# Reading a nanobody's interface with a HEAT repeat protein

A cysteine, set in a helix between an aspartate and a glutamate, is the most distinctive residue of this binding site, where acidic and nonpolar side chains lie close together. The target is a HEAT repeat domain-containing protein from Pseudomonadota, possibly one domain of it, and the binder is a 126-residue nanobody. Every structure and binding outcome here is a computed prediction rather than a measurement.

Target sequence: MRSRNAVDAEGGFLVLQRIASNRVAELLAEFETETDEGVRCWLLELIGEARSPAGFDLFCEQFAVGRESLRNWGIRGLQLLATPEARSFLYERGLPRTPA

Starting nanobody: EVQLLESGGGLVQAGDSLRLSCAASGRTVSIYATGWFRQAPGKEREFVAAINRFSGRTYYADSVKGRFTISRDNAKNTVYLQMNSLKPEDTAIYYCAATTRVSALDPSDESQYDYWGQGTQVTVSS

Numbering runs sequentially along each chain, not by an antibody scheme. Replacements are always in the binder, and each trial is compared with the current lead, initially the starting nanobody.

## Phenylalanine 54 to asparagine, serine 103 to lysine

Q: Is the nanobody predicted to be a worse binder than the current lead after these replacements?

A: Yes, far worse, and it has no reliable pose. In the lead, binder Phe54 in CDR2 rests on target Cys60, Glu61, Ala64 and Val65, while binder Ser103 in CDR3 hydrogen-bonds to target Glu32. Asparagine offers less nonpolar surface and lysine needs more room, so either could be responsible.

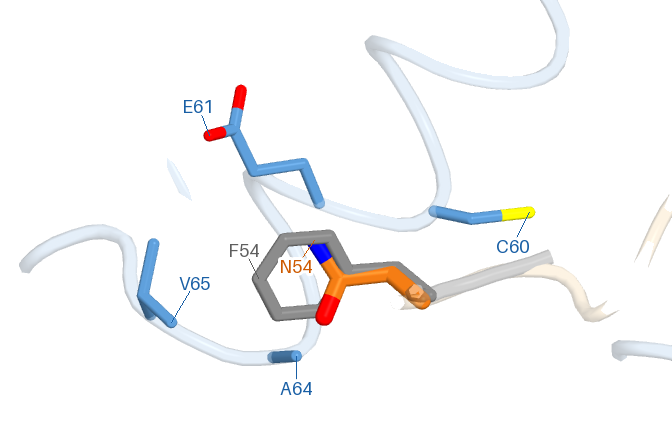
Phenylalanine 54 to asparagine, laid onto the earlier pose beside target Cys60, Glu61, Ala64 and Val65, with the old side chain gray, the new one orange and target residues blue. Throughout, dashed lines are the polar contacts of just the one model drawn; the text follows the consensus of the predictions, so the two can differ.

## Valine 102 to serine, serine 103 to alanine

Q: Is this variant expected to retain less affinity than the current lead?

A: Yes, much less, with no dependable placement on the target. Binder Val102 normally packs against target Glu32 and Leu58, and serine is a polar substitute. Next door, alanine lacks the hydroxyl that binder Ser103 offers target Glu32. The effects cannot be separated.

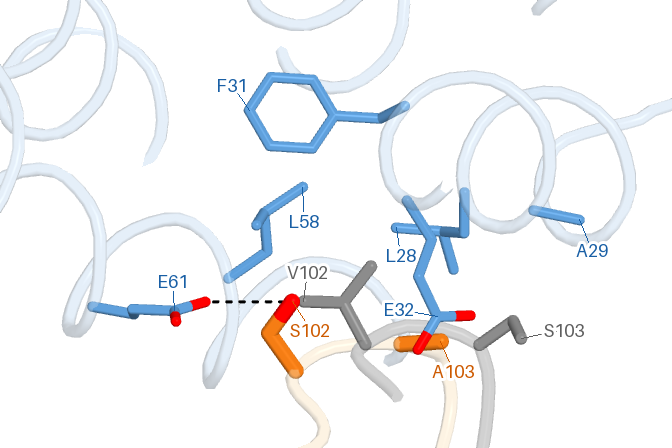
Valine 102 to serine and serine 103 to alanine, near target Leu28, Ala29, Glu32 and Leu58.

## Phenylalanine 54 to leucine, leucine 105 to threonine

Q: Which label fits the prediction for this pair: beneficial, detrimental or neutral?

A: Strongly detrimental, and the pose is uncertain. Leucine stays hydrophobic but lacks the flat ring lying over target Cys60 and Ala64. Threonine is shorter and more polar than binder Leu105, which meets target Ala25, Leu28 and Ala54. Packing may suffer at either place.

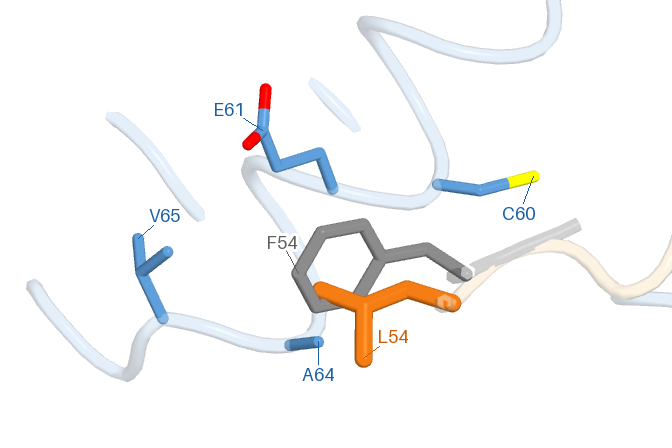
Phenylalanine 54 to leucine, with target Cys60, Glu61, Ala64 and Val65.

## Serine 55 to alanine, serine 103 to threonine

Q: Do these replacements strengthen predicted binding?

A: No, it gets much weaker, and no convincing complex emerges. Binder Ser55 sits against target Phe56, Asp57 and Cys60 and hydrogen-bonds to Asp57, which an alanine side chain cannot do. Threonine keeps the hydroxyl at binder position 103, but its extra methyl might crowd target Leu28 and Ala29.

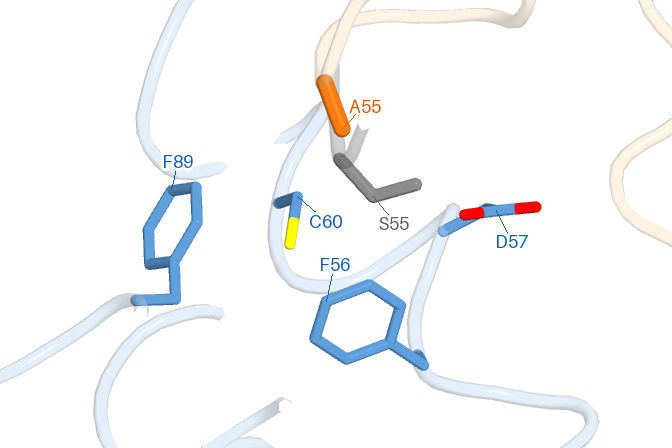
Serine 55 to alanine, with target Phe56, Asp57, Cys60 and Phe89.

## Leucine 105 to phenylalanine

Q: Does this replacement make a worse binder in the prediction?

A: Yes, far worse, leaving no trustworthy pose. Binder Leu105 fits against target Ala25, Leu28 and Ala54. Phenylalanine is also hydrophobic, so the likely problem is the size or shape of its rigid ring.

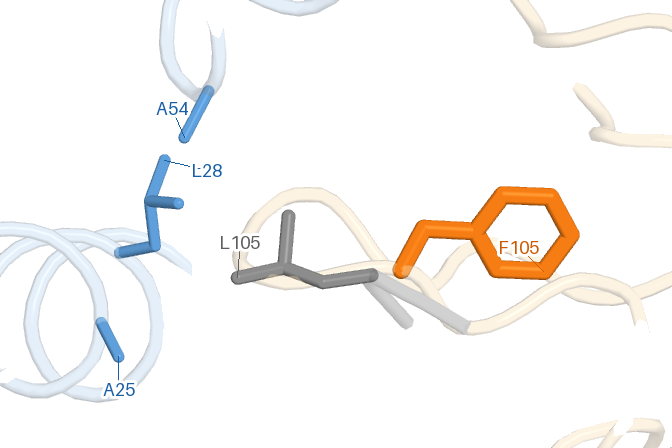
Leucine 105 to phenylalanine, laid onto the earlier pose near target Ala25, Leu28 and Ala54.

## Serine 55 to tyrosine, serine 103 to lysine

Q: Does this variant keep less predicted affinity than the current lead?

A: Yes, far less, and it cannot be placed with confidence. The binder's serines hydrogen-bond at close range to target Asp57 and Glu32, respectively. Tyrosine has a hydroxyl and lysine could pair with an acid, but each may be too long to do so here.

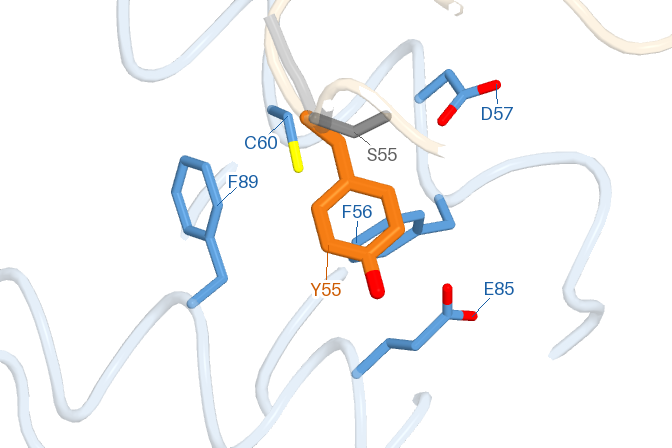
Serine 55 to tyrosine, laid onto the earlier pose near target Phe56, Asp57, Cys60 and Phe89.

## Phenylalanine 54 to tyrosine

Q: Is this replacement predicted to be beneficial, detrimental or neutral?

A: Neutral, so the current lead stays. The binder's tyrosine covers target Cys60, Glu61, Ala64 and Val65 just as phenylalanine does. The site appears to accept the added hydroxyl, with no evident gain in this design.

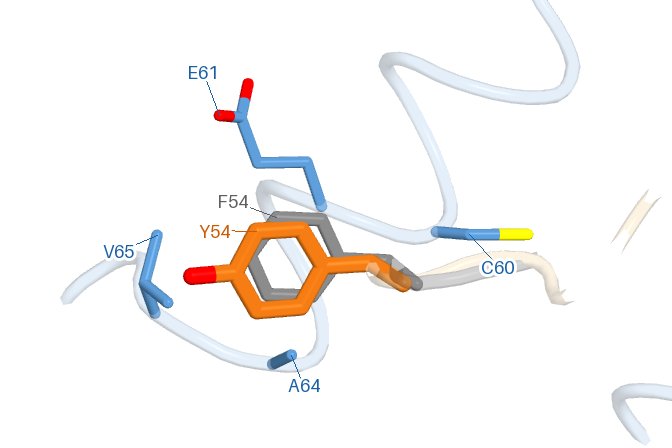
Phenylalanine 54 to tyrosine, with target Cys60, Glu61, Ala64 and Val65.

## Tyrosine 32 to valine, phenylalanine 54 to tyrosine

Q: Does this combination strengthen binding in the model?

A: Yes, and it becomes the current lead. Binder Tyr32 in CDR1 packs on target Asp57 and Glu61 and hydrogen-bonds to the backbone of Leu58, whereas valine only grazes Glu61. Binder Tyr54 keeps the old ring's partners. Since that replacement is neutral alone, the gain seems to need Val32, though the reduced contact does not explain it.

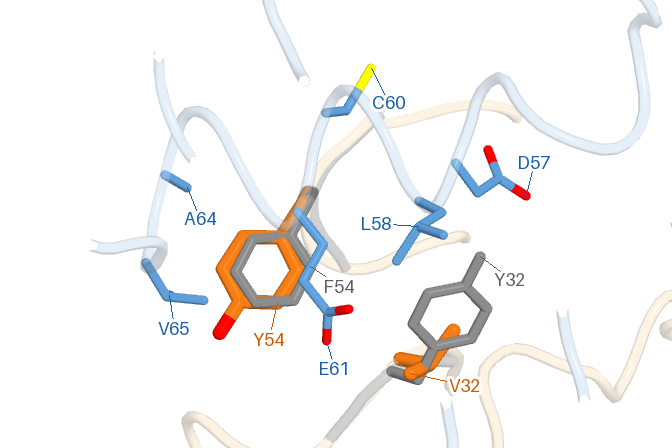
Tyrosine 32 to valine and phenylalanine 54 to tyrosine, near target Asp57, Leu58, Cys60, Glu61 and Val65.

## Tyrosine 54 to phenylalanine

Q: With binder Val32 in place, is the nanobody a worse predicted binder after this reversal?

A: Yes, it is worse, so Tyr54 stays. The ring keeps its partners, but other contacts shift. Binder Asn52 moves its hydrogen bond from target Asp57 to Glu61, and binder Val102 and Ser103 lose their packing on target Leu58 and Leu28, respectively. Despite new contacts from binder Val32 and Arg57, the fit seems poorer. The hydroxyl's value apparently depends on the rest of the binder.

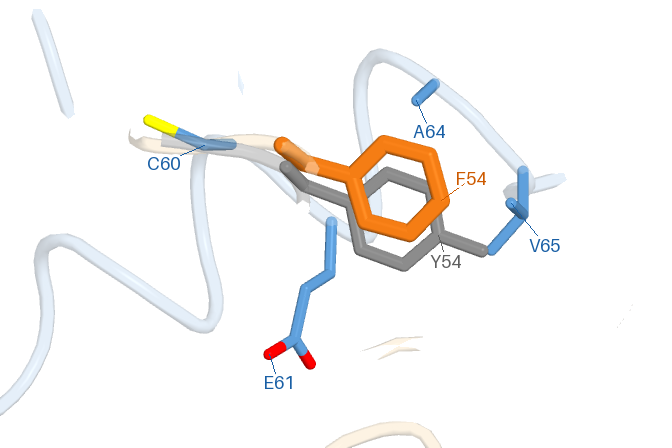
Tyrosine 54 to phenylalanine, with target Cys60, Glu61, Ala64 and Val65.

## Valine 32 to phenylalanine, arginine 53 to tryptophan

Q: Is this variant modelled to hold less affinity than the current lead?

A: No, it holds more, and both replacements carry forward. Binder Phe32 packs on target Asp57, Leu58 and Glu61, where valine hardly reaches. Binder Val102 gains a backbone hydrogen bond to target Glu32, while binder Asn52 loses its bond to target Asp57. Fuller packing is a plausible cause, but binder Trp53 may contribute even though, like the arginine, it makes no lasting target contact.

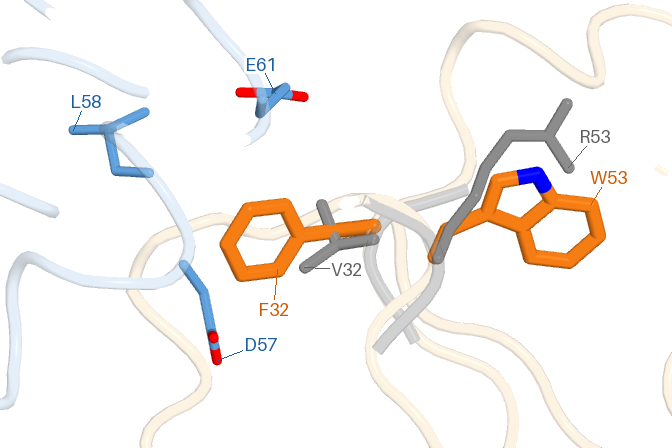
Valine 32 to phenylalanine and arginine 53 to tryptophan, with target Asp57, Leu58 and Glu61.

## Serine 55 to asparagine, serine 103 to arginine

Q: How is this pair best labelled in the prediction: beneficial, detrimental or neutral?

A: Heavily detrimental, with no settled pose. Asparagine and arginine can both donate hydrogen bonds to acids such as target Asp57 and Glu32. Both are larger than the binder serines that do so now, which suggests that suitable chemistry is not enough without a fit.

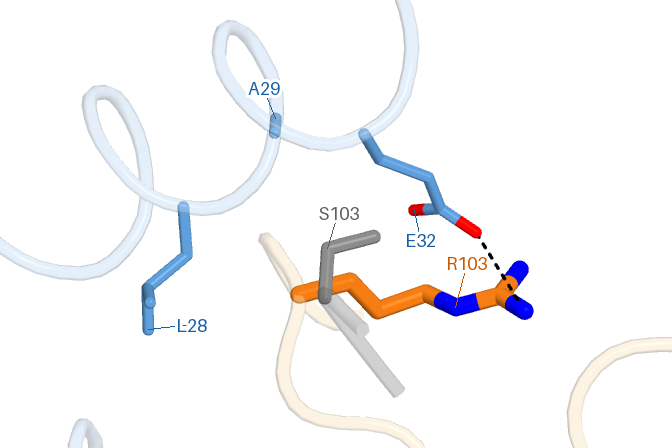
Serine 103 to arginine, with target Leu28, Ala29 and Glu32.

## Tyrosine 54 to glutamine, arginine 57 to lysine

Q: Is binding expected to strengthen with these replacements?

A: No, it weakens greatly, and the pose becomes unreliable. Glutamine removes the binder ring that covers target Cys60, Glu61, Ala64 and Val65. Lysine keeps the charge of binder Arg57 but may not reproduce its salt bridge with target Glu85. Neither can be blamed alone.

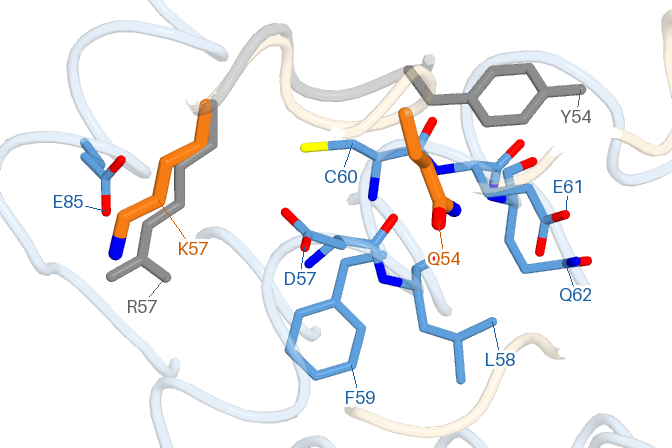
Tyrosine 54 to glutamine and arginine 57 to lysine, laid onto the earlier pose near target Asp57, Cys60, Glu61 and Glu85.

## Valine 102 to alanine

Q: Is the result predicted to be a worse binder than the current lead?

A: Yes, far worse. Binder Val102 packs on target Glu32 and Leu58, and its backbone hydrogen-bonds to Glu32. Alanine only brushes Leu28, Glu32 and Leu58, and the bond is gone. Valine's branches probably fill a space and help hold the loop in position.

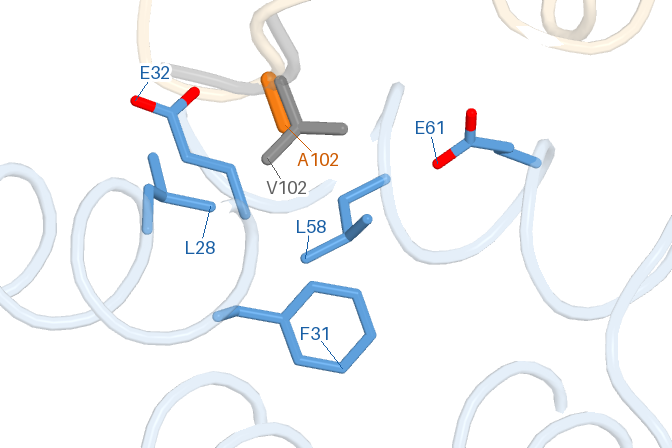
Valine 102 to alanine, with target Leu28, Phe31, Glu32 and Leu58.

## Tyrosine 54 to histidine

Q: Does the histidine variant retain less computed affinity than the current lead?

A: Yes, it retains less. The binder's histidine still packs on target Cys60 and Glu61 but no longer on Ala64 and Val65. A smaller, more polar ring seems to cover too little of this nonpolar surface.

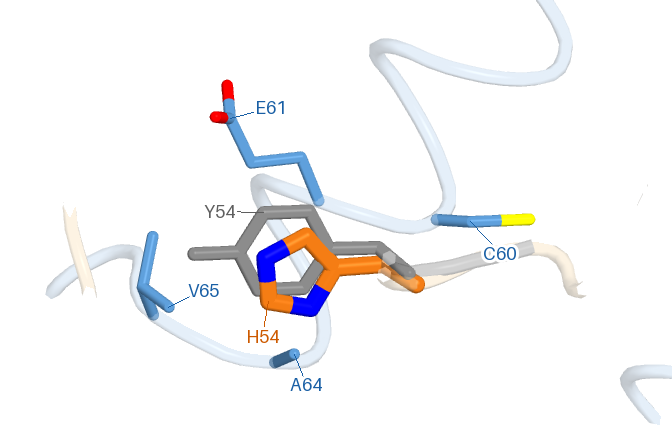
Tyrosine 54 to histidine, with target Cys60, Glu61, Ala64 and Val65.

## Serine 55 to threonine, leucine 105 to tryptophan

Q: Do these replacements come out beneficial, detrimental or neutral in the model?

A: Severely detrimental, with no credible pose. Threonine adds a methyl where binder Ser55 meets target Phe56, Asp57 and Cys60. Tryptophan puts a large ring system against target Ala25, Leu28 and Ala54. Crowding at binder position 105 would agree with the phenylalanine trial, but threonine may also contribute.

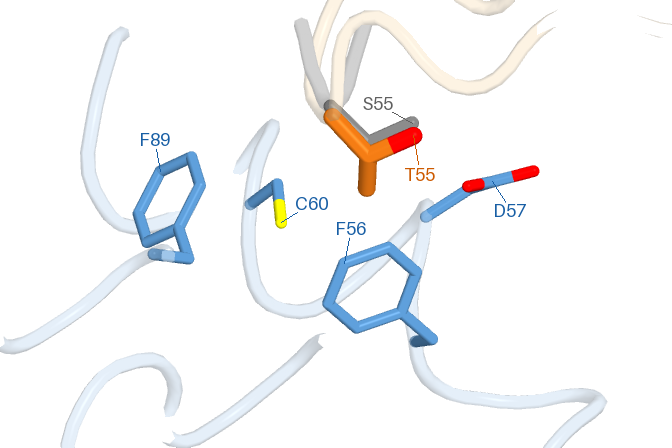
Serine 55 to threonine, laid onto the earlier pose near target Phe56, Asp57, Cys60 and Phe89.

## Phenylalanine 32 to isoleucine, valine 102 to isoleucine

Q: Does this pair strengthen the modelled binding?

A: No, it becomes far weaker. Binder Ile32 keeps target Glu61 but loses Asp57 and Leu58. Binder Ile102 loses the hydrogen bond to target Glu32 and only skims Phe31, Leu58, Glu61, Gln62 and Val65. Binder Arg101 stops packing on target Glu32, as does binder Ser103 on target Leu28 and Ala29. CDR3 appears displaced, and new hydrogen bonds from CDR2 do not seem to compensate.

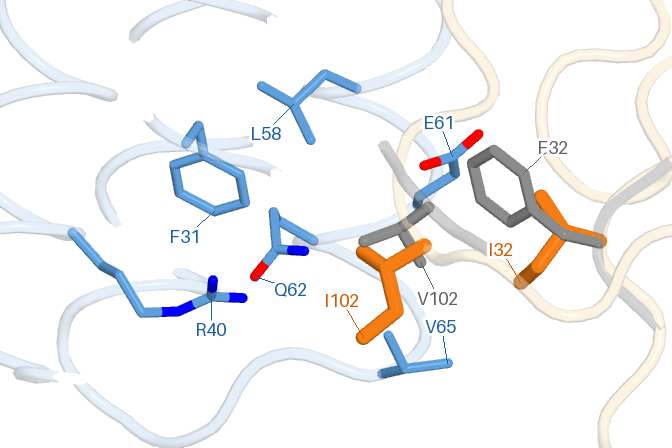
Phenylalanine 32 to isoleucine and valine 102 to isoleucine, with the old binder laid onto the new pose near target Phe31, Leu58, Glu61 and Val65.

## Serine 55 to tyrosine, arginine 101 to phenylalanine

Q: Should the nanobody be a worse binder after these replacements, according to the prediction?

A: Yes, much worse, and its placement is unresolved. Tyrosine may overfill the space where binder Ser55 bonds to target Asp57. Phenylalanine also removes the positive charge of binder Arg101, which lies against the acidic target Glu32.

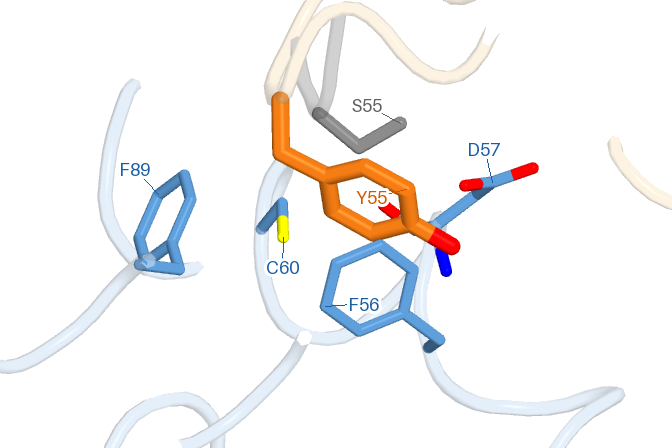
Serine 55 to tyrosine, laid onto the earlier pose near target Phe56, Asp57, Cys60 and Phe89.

## Tyrosine 59 to valine

Q: Is this variant predicted to retain less affinity than the current lead?

A: No, it holds more and takes the lead. Binder Tyr59 in CDR2 only glances off target Asp57, and valine makes no persistent contact. Meanwhile, binder Arg57 switches its salt bridge from target Glu85 to Asp57. Removing the ring may give the arginine room to reach that acid.

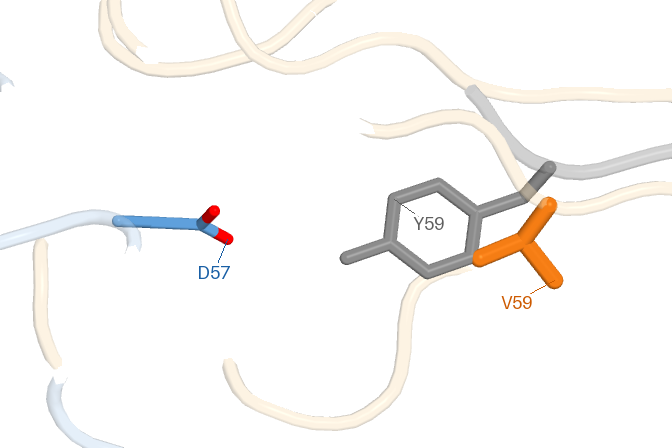
Tyrosine 59 to valine, with target Asp57.

## The resulting nanobody

The best design overall carries tyrosine 32 to phenylalanine, arginine 53 to tryptophan, phenylalanine 54 to tyrosine and tyrosine 59 to valine. It is predicted to bind far better than the starting nanobody, with a confidently modelled interface.

Final sequence: EVQLLESGGGLVQAGDSLRLSCAASGRTVSIFATGWFRQAPGKEREFVAAINWYSGRTVYADSVKGRFTISRDNAKNTVYLQMNSLKPEDTAIYYCAATTRVSALDPSDESQYDYWGQGTQVTVSS

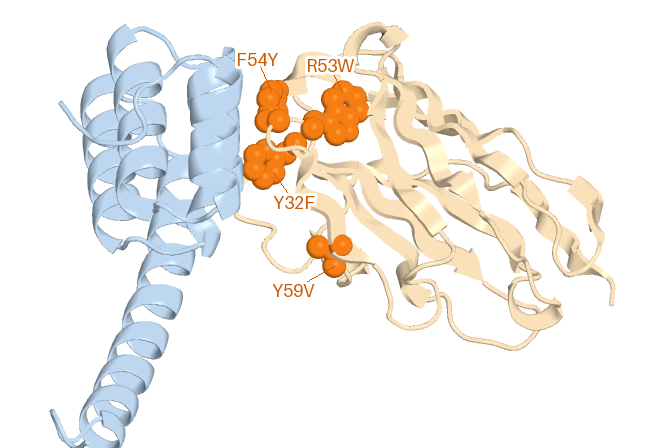
The whole final complex, with the target pale blue, the binder pale orange and the side chains that differ from the start as orange spheres.

## What this target wants from a binder

The predictions favor a six-membered aromatic ring at binder position 54, over target Cys60, Glu61, Ala64 and Val65, with tyrosine matching or beating phenylalanine depending on context. In CDR3, they favor moderately sized aliphatic side chains: binder Val102 against target Glu32 and Leu58, and binder Leu105 against target Ala25, Leu28 and Ala54. Binder Phe32 adds packing around target Leu58, though its benefit is seen only together with Trp53.

The target's acids are met by small hydrogen-bond donors, binder Ser55 at Asp57 and binder Ser103 at Glu32. Every variant altering either serine fares far worse in the predictions, although each has a second replacement. Binder Arg101 lies against target Glu32, and binder Arg57 pairs with target Asp57 once position 59 is valine.

On the binder, the predictions argue against shrinking Val102, putting a ring at position 105, giving position 54 a smaller or non-aromatic side chain and, less certainly, replacing either serine.